A Nanobody Against a CheX-like Domain, Studied One Mutant at a Time

The target is the chemotaxis phosphatase CheX-like domain-containing protein from Selenomonas, possibly one domain of a longer chain. Proteins of the CheX family remove phosphate from the signaling protein CheY in bacterial chemotaxis. The binder is a nanobody, a single antibody domain that meets its target mainly through three loops, CDR1, CDR2 and CDR3. Its residues are numbered sequentially along the chain shown. All that follows is computed, the structures as well as the judgments of binding, and nothing was measured.

Target sequence: MNAFYTSYTETFLSGLADYAHLRAGIDKESSTTQYITISQRLDENGRPLIVGLSASVDAFYVLASGYSGVSLDGMDELAVDAVGELFNVINGHFSSHMRAQGHAVSIIDPPRHHHGAVVPPTAEFSLPLTSPAGSLCLMAAREEFLNAHEH

Starting binder sequence: DVQLVESGGGSVQAGGSLRLSCAASGKTYLIFTMGWFRQAPGKEREGVAAGVFNFGTTYYADSVKGRFTVSLDNAENTVYLQMNSLKPEDTALYYCAATPSSNADVFDPDDYDYWGQGTQVTVSS

Predicted complex (target, then binder):
């Protein structure tokens, strides 16, 4: 893992602990196709960088509830908004940290929710994680995340 | 970075008890699994016990099962090793180790990224 993605991983794990109250471990187990994905477009030194967070259904709601401080059981707009904001906050901290190191990183777009099986066409970075709430995966690519049936 | 500091070592008679502590500081979000290892003079470092934060899962080497207990304090980023019914063969330098990996071989020293300085346990006949 290069220094850039090492910094991203540390910012993400710190943000999970601080803002969602969840400690995740690095894992290499296979994932299922029932993940819920949030992505966000960043810019890295003038190049597109699309980051993504996939979570099993149970882990997704634990993240939403941990961030909001109230139970957000069930798949709804409030849970999506909560996880989107969590991811945006983490990516904001990452961008600020990297700029302080002289590495230009900026948030370009708000977080985007994806339904169904979603993978980047070619991931530059993929980090499977585990938690007591279920599986997570942190990803980055140079192209937008697309649903398998997007036209 | 992650720093690990062991404490609680000392000398006891056979059949006695000691409680070791390992406090983590720094980038503690990089700690998922913590393990206890020991090394007696002239021997290889061996895994003793381990625990996984937030899961409550614990592991024990056969030589210490029923005598040693691992516990974790998630809020304080601290792991404990309660050692009961101590034997002279438990005499060793005890090390705390940590890894962000969720699928480490918990008794393999090479699977751990961060190490403490060790604390001496001496059990006399």
């Amino acid at each position: 893992m290069n220094a850039f993605y090492t910094s991203y991983t540390e910012t993400f794990l710190s943000g999970l602990a601080d803002y969602a109250h969840l400690r995740a471990g690095i894992d290499k187990e296979s994932s299922t196709t029932q993940y819920i994905t949030i992505s966000q477009r960043l810019d890295e030194n003038g190049r597109p960088l699309i980051v993504g967070l996939s979570a099993s259904v149970d882990a997704f709601y634990v993240l939403a509830s941990g961030y909001s401080g109230v139970s957000l059981d069930g798949m709804d707009e409030l849970a999506v908004d909560a996880v989107g904001e969590l991811f945006n906050v983490i990516n904001g901290h990452f961008s600020s940290h990297m700029r302080a190191q002289g590495h230009a990183v900026s948030i370009i777009d708000p977080p985007r929710h994806h339904h169904g099986a979603v993978v980047p066409p070619t991931a530059e970075f993929s980090l499977p994680l585990t938690s007591p709430a279920g599986s997570l995966c942190l990803m980055a690519a140079r192209e937008e995340f697309l649903n398998a049936h997007e036209h | 970075d992650v720093q690990l500091v062991e404490s609680g070592g000392g000398s006891v008679q056979a059949g006695g008890s000691l409680r070791l502590s390992c406090a983590a500081s720094g980038k503690t979000y990089l700690i998922f699994t913590m393990g206890w290892f020991r090394q007696a003079p002239g021997k290889e470092r061996e895994g003793v016990a381990a625990g996984v934060f937030n899961f409550g899962t614990t592991y024990y080497a056969d030589s210490v099962k029923g005598r040693f207990t691992v516990s974790l304090d998630n809020a304080e980023n601290t792991v404990y090793l309660q050692m009961n019914s101590l034997k002279p063969e438990d005499t060793a330098l005890y090390y705390c180790a940590a890894t962000p990996s969720s699928n480490a071989d918990v008794f393999d020293p090479d699977d751990y990224d961060y190490w403490g300085q060790g604390t001496q346990v001496t059990v006399s006949s």

The site on the target combined a helix bearing E10, L13 and S14, a loop running from R23 to D27, and a strand edge at T130 and S131 followed by P132. In the starting model, binder CDR1 placed K27 in a salt bridge with E10, Y29 against E10, L13 and S14, and F32 against A24, G25 and T130. CDR2 set F53 on R23, and N54 and F55 near P132. In CDR3, P100 and S102 bonded to I26 through their backbones, and N103 hydrogen-bonded to D27.

The first mutant carried G56D. The model suggested that this replacement left affinity for the target about where it was. G56, in CDR2, had no steady contact with the target, and neither did D56. A charge placed away from the interface would be expected to matter little. The starting design remained the running best.

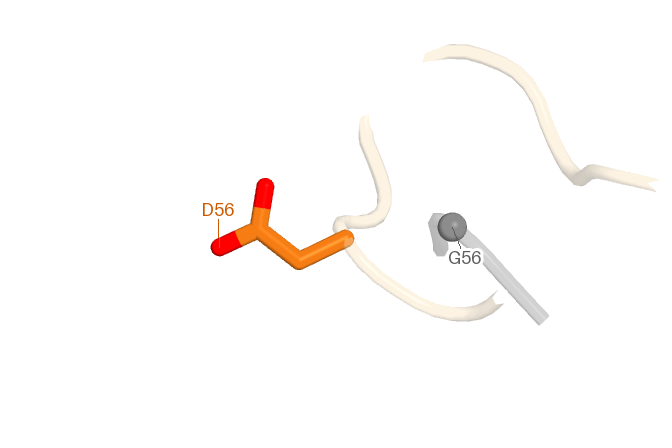
Close-up of G56D, with the old side chain in gray and the new one in orange; target residues would be blue, but none is close enough to be drawn. The close-ups each come from a single predicted structure, whose polar contacts are dashed; a bond that most other predictions lack is treated as absent in the text.

The next mutant carried S102A + N103D, both in CDR3. Where these were made, the binder's predicted affinity climbed plainly. A102 kept its contacts with G25 and T130 and its backbone bond to I26, losing only the serine side chain's hydrogen bond. D103 lay uncomfortably near D27, a like charge, but its side chain bonded to the backbone of K28, whose positive charge may have helped to offset this. The two replacements were not separated, so neither can claim the gain. Both were carried forward.

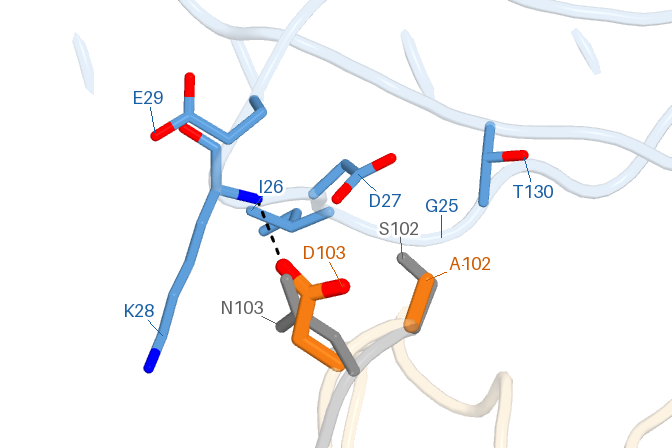
Close-up of S102A + N103D beside target residues G25, I26, D27, K28, E29 and T130.

Another mutant carried T28Q, in CDR1. With it, the binder appeared, in the model, to bind the target far less tightly. T28 had only a marginal contact with R23, and Q28 could not be placed with confidence. So small a contact does not explain so large a predicted loss. The running best was unchanged.

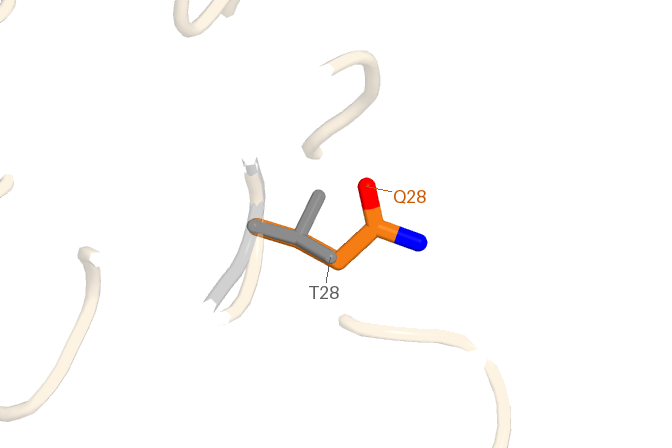
Close-up of T28Q, where no target residue is close enough to be drawn.

A double mutant carried N54T + D103T. The predicted direction of binding was downward, by a plain margin. T54 kept N54's contact with P132 and added one with R23, while T103 stayed against D27 but lost both the packing on K28 and the bond to its backbone. The loss may reflect the missing carboxylate, though the pairing leaves this unproven. Neither replacement was kept.

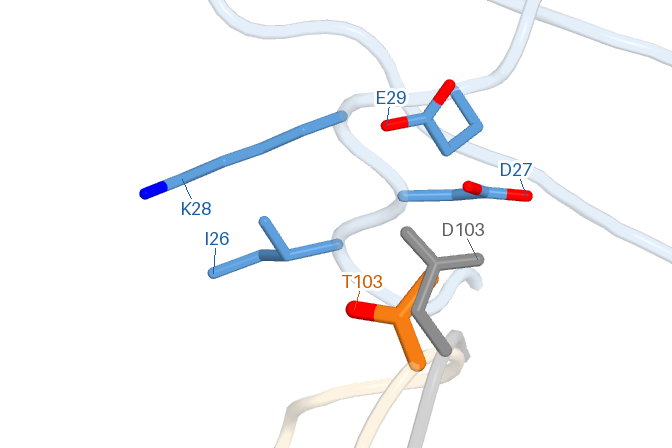
Close-up of D103T beside target residues I26, D27, K28 and E29.

The following mutant carried P100I + D103M. The likely effect was that binding got much weaker, according to the model. P100 had rested on I26 and shared a backbone bond with it, and D103 had held K28; in the mutant neither new residue had a dependable position. Methionine's nonpolar side chain could not replace the charged one of aspartate, which may be part of the reason. The running best stood.

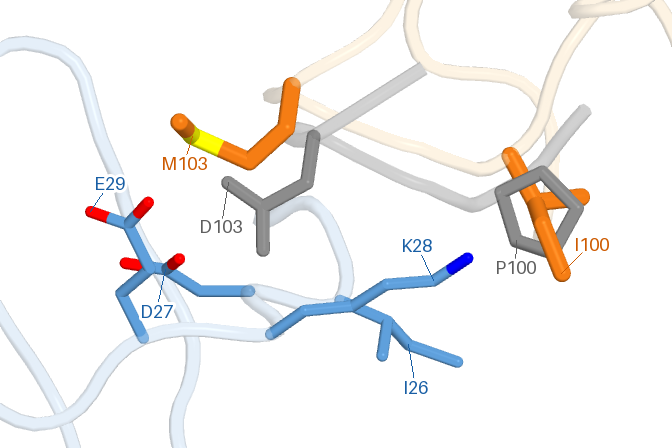
Close-up of P100I + D103M beside target residues I26, D27, K28 and E29.

A single replacement, Y29L, came next. Owing to it, the modelled complex weakened greatly. Y29 had lain in CDR1 against E10, L13 and S14, and no trustworthy placement emerged for L29. Leucine is nonpolar but has neither the aromatic ring nor the hydroxyl of tyrosine, and this patch, part greasy and part polar, may need them. Y29 was retained.

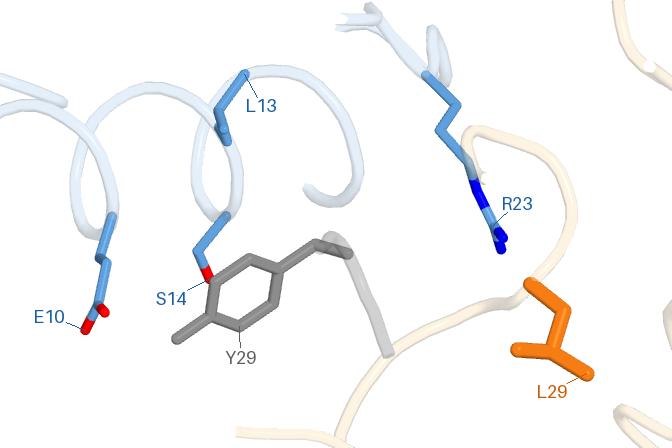
Close-up of Y29L, laid onto the earlier design's pose, beside target residues E10, L13, S14 and R23.

The next mutant carried F32L + F55H. The model suggested that the pair left affinity for the target far lower than before. F32 had covered A24, G25 and T130, and F55 had covered S131 and P132; the model was unsure where either substitute sat. Leucine lacks an aromatic ring and histidine is more polar than phenylalanine, so either change could have hurt. Both phenylalanines stayed.

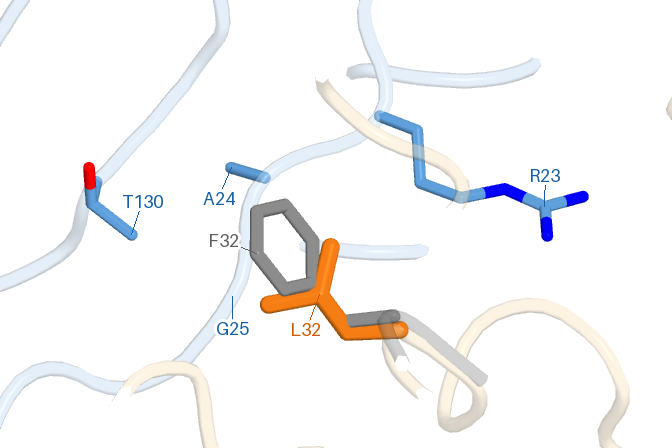
Close-up of F32L beside target residues R23, A24, G25 and T130.

Another mutant carried K27Q + S101F. Where these were made, the binder's predicted affinity slipped badly. Glutamine has no charge with which to keep K27's salt bridge to E10, a possible cause. S101, in CDR3, had only grazed I26, and the position of F101 was uncertain. This mutant alone could not divide the blame, and the running best was unchanged.

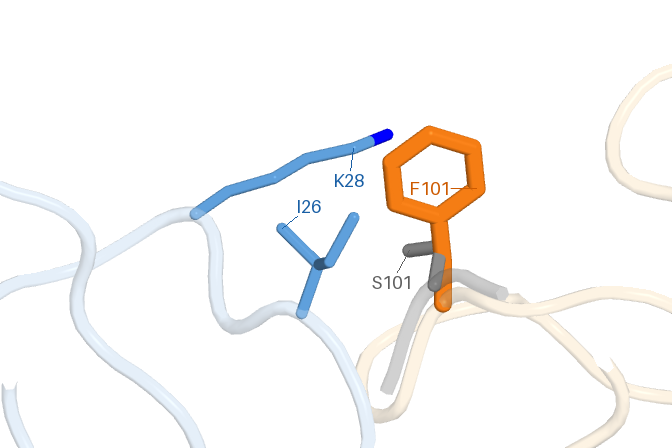
Close-up of S101F beside target residues I26 and K28.

The mutant after that carried F32A + A102S. With these, the binder appeared, by prediction, to bind the target far less tightly. Alanine is too small to fill the space of F32's ring over A24, G25 and T130, which may account for much of the loss. S102 restored the starting residue, so its share is unclear, and neither side chain was placed reliably. Neither replacement was kept.

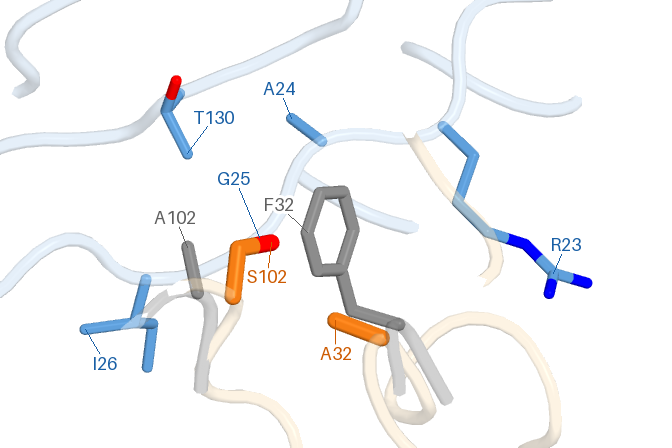
Close-up of F32A + A102S beside target residues R23, A24, G25, I26 and T130.

A further mutant carried G56D + S101F. The predicted direction of binding was upward, plainly so. D56 again stood clear of the target, while F101 lay against I26 and K28, where S101 had made only slight contact. F32 gave up its contact with T130. The added nonpolar surface of F101 offers a likely reason, especially as G56D had changed little by itself in the starting design. Both replacements were carried forward.

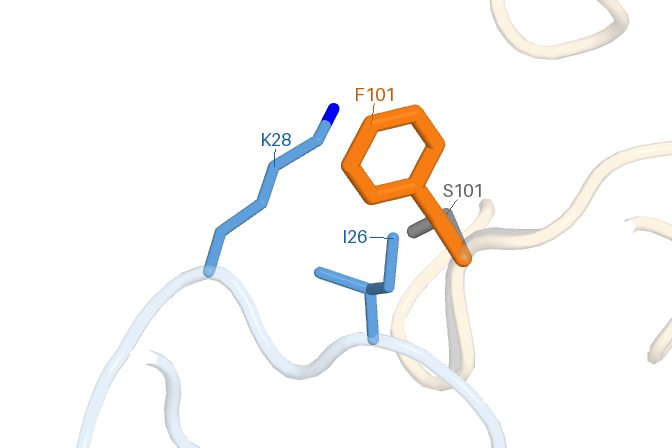
Close-up of S101F beside target residues I26 and K28.

N54W was then made alone. The likely effect was that binding got weaker, by a plain step in the model. N54 had touched P132; W54 lay on R23 instead, and its neighbor F53 lost its own contact there. The large tryptophan may have crowded F53 out. N54 was kept.

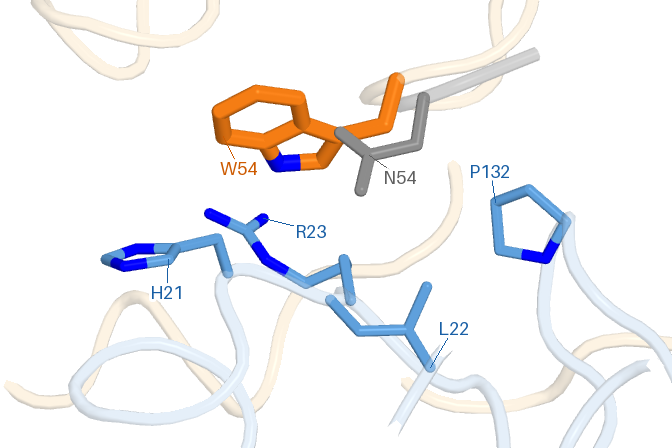
Close-up of N54W beside target residues H21, L22, R23 and P132.

The next mutant carried Y29R + F55T. Owing to these, the modelled complex weakened greatly, and its pose shifted. R29 stayed on E10, with a backbone hydrogen bond, but left L13 and S14; T55 only skimmed R23, abandoning S131 and P132. L30 gained E10 and F32 gained R23, while F53 exchanged packing on R23 for a backbone bond. N54 lost P132, and N77 lost its bond to R23. Losing two aromatic side chains probably cost more than these gains returned. The running best stood.

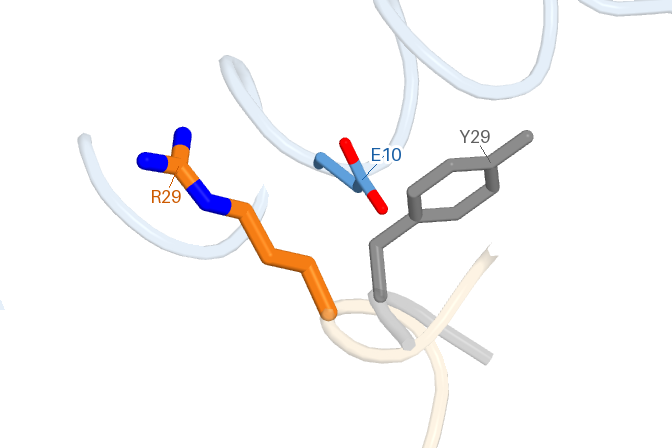
Close-up of Y29R beside target residue E10, with the old binder laid onto the new pose.

F32Y was tested alone. The model suggested that it left affinity for the target plainly lower than before. Y32 kept A24 and G25 and added R23, yet F55 lost S131 and P132, and N54 lost P132, with only F53 gaining P132. The ring was preserved, so the added polar hydroxyl may have been what disturbed the fit. F32 was retained.

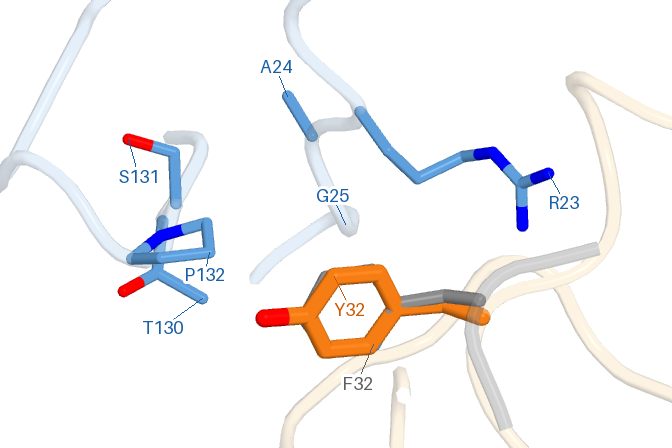
Close-up of F32Y beside target residues R23, A24, G25, T130, S131 and P132.

Another mutant carried Y29V + F55I. Where these were made, the binder's predicted affinity slipped severely. Neither new side chain had a settled place. Both are nonpolar but lack a ring, so hydrophobic character alone may not serve at these positions. The running best was unchanged.

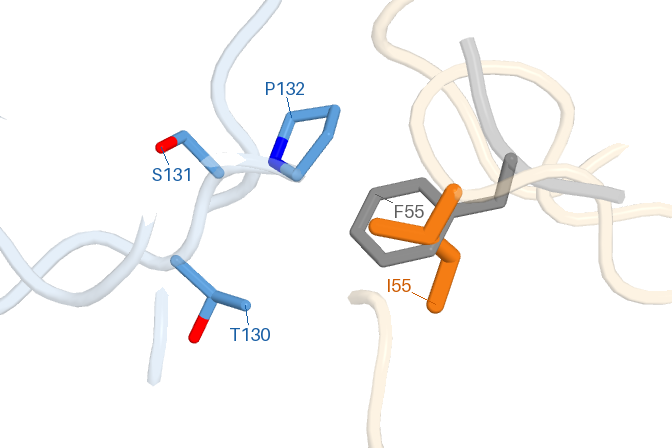
Close-up of F55I, laid onto the earlier design's pose, beside target residues T130, S131 and P132.

N54G was a single replacement in CDR2. With it, the binder appeared, in the model, to bind the target more tightly, by a plain margin. G54 kept only a trace of the contact with P132, but L30 gained E10 and F32 regained T130, while F101 let go of K28. Removing the side chain may have let its neighbors settle better. G54 was carried forward.

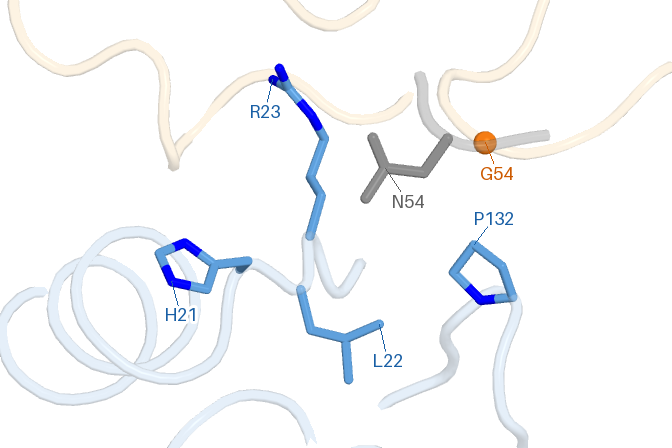
Close-up of N54G beside target residues H21, L22, R23 and P132.

Another mutant carried Y29N + F53I. The predicted direction of binding was downward, and steeply. Y29 had covered E10, L13 and S14, and F53 had covered R23; neither substitute could be located with confidence. Both replacements removed an aromatic ring, a plausible cause, though their effects cannot be separated. Neither was kept.

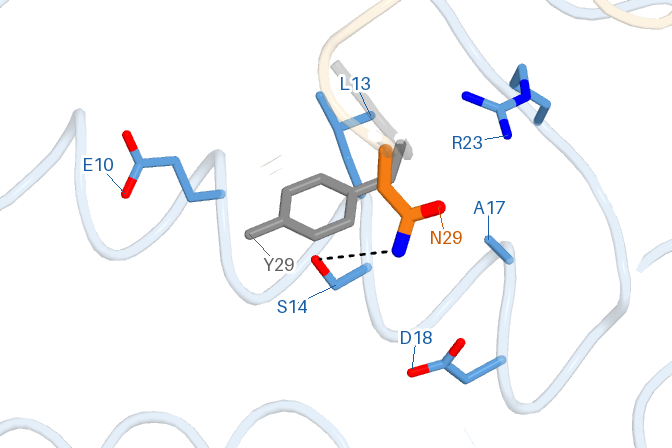
Close-up of Y29N beside target residues E10, L13, S14, A17, D18 and R23.

The overall best was therefore the mutant that combined S102A, N103D, G56D, S101F and N54G, with predicted binding far stronger than that of the starting design.

Final binder sequence: DVQLVESGGGSVQAGGSLRLSCAASGKTYLIFTMGWFRQAPGKEREGVAAGVFGFDTTYYADSVKGRFTVSLDNAENTVYLQMNSLKPEDTALYYCAATPFADADVFDPDDYDYWGQGTQVTVSS

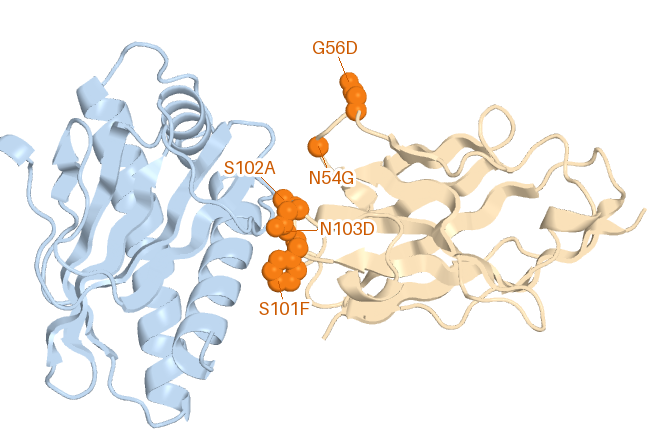
The whole final complex, with the target in pale blue, the binder in pale orange and the side chains that differ from the start as orange spheres.

What does this target want from a binder? The predictions favor an aromatic anchor at each end of CDR1. Y29 suits the helix at E10, L13 and S14, and no replacement there was tolerated, whether nonpolar, charged or polar. F32 suits A24, G25 and T130, where even tyrosine was worse. F55, over S131 and P132, and F53, on R23, also seem best left aromatic, though they were changed only in company. The same doubt attends K27, whose positive charge answers E10. T28 is best left alone, for reasons the contacts do not show.

Position 54 favors glycine, and bulk there is best avoided. In CDR3, the predictions favor P100 and a small A102 near I26, a phenylalanine at 101, and an aspartate at 103 that reaches the backbone of K28 despite D27 nearby; the evidence for 100, 102 and 103 comes only from paired changes. Position 56 faces no target residue and appears to matter little.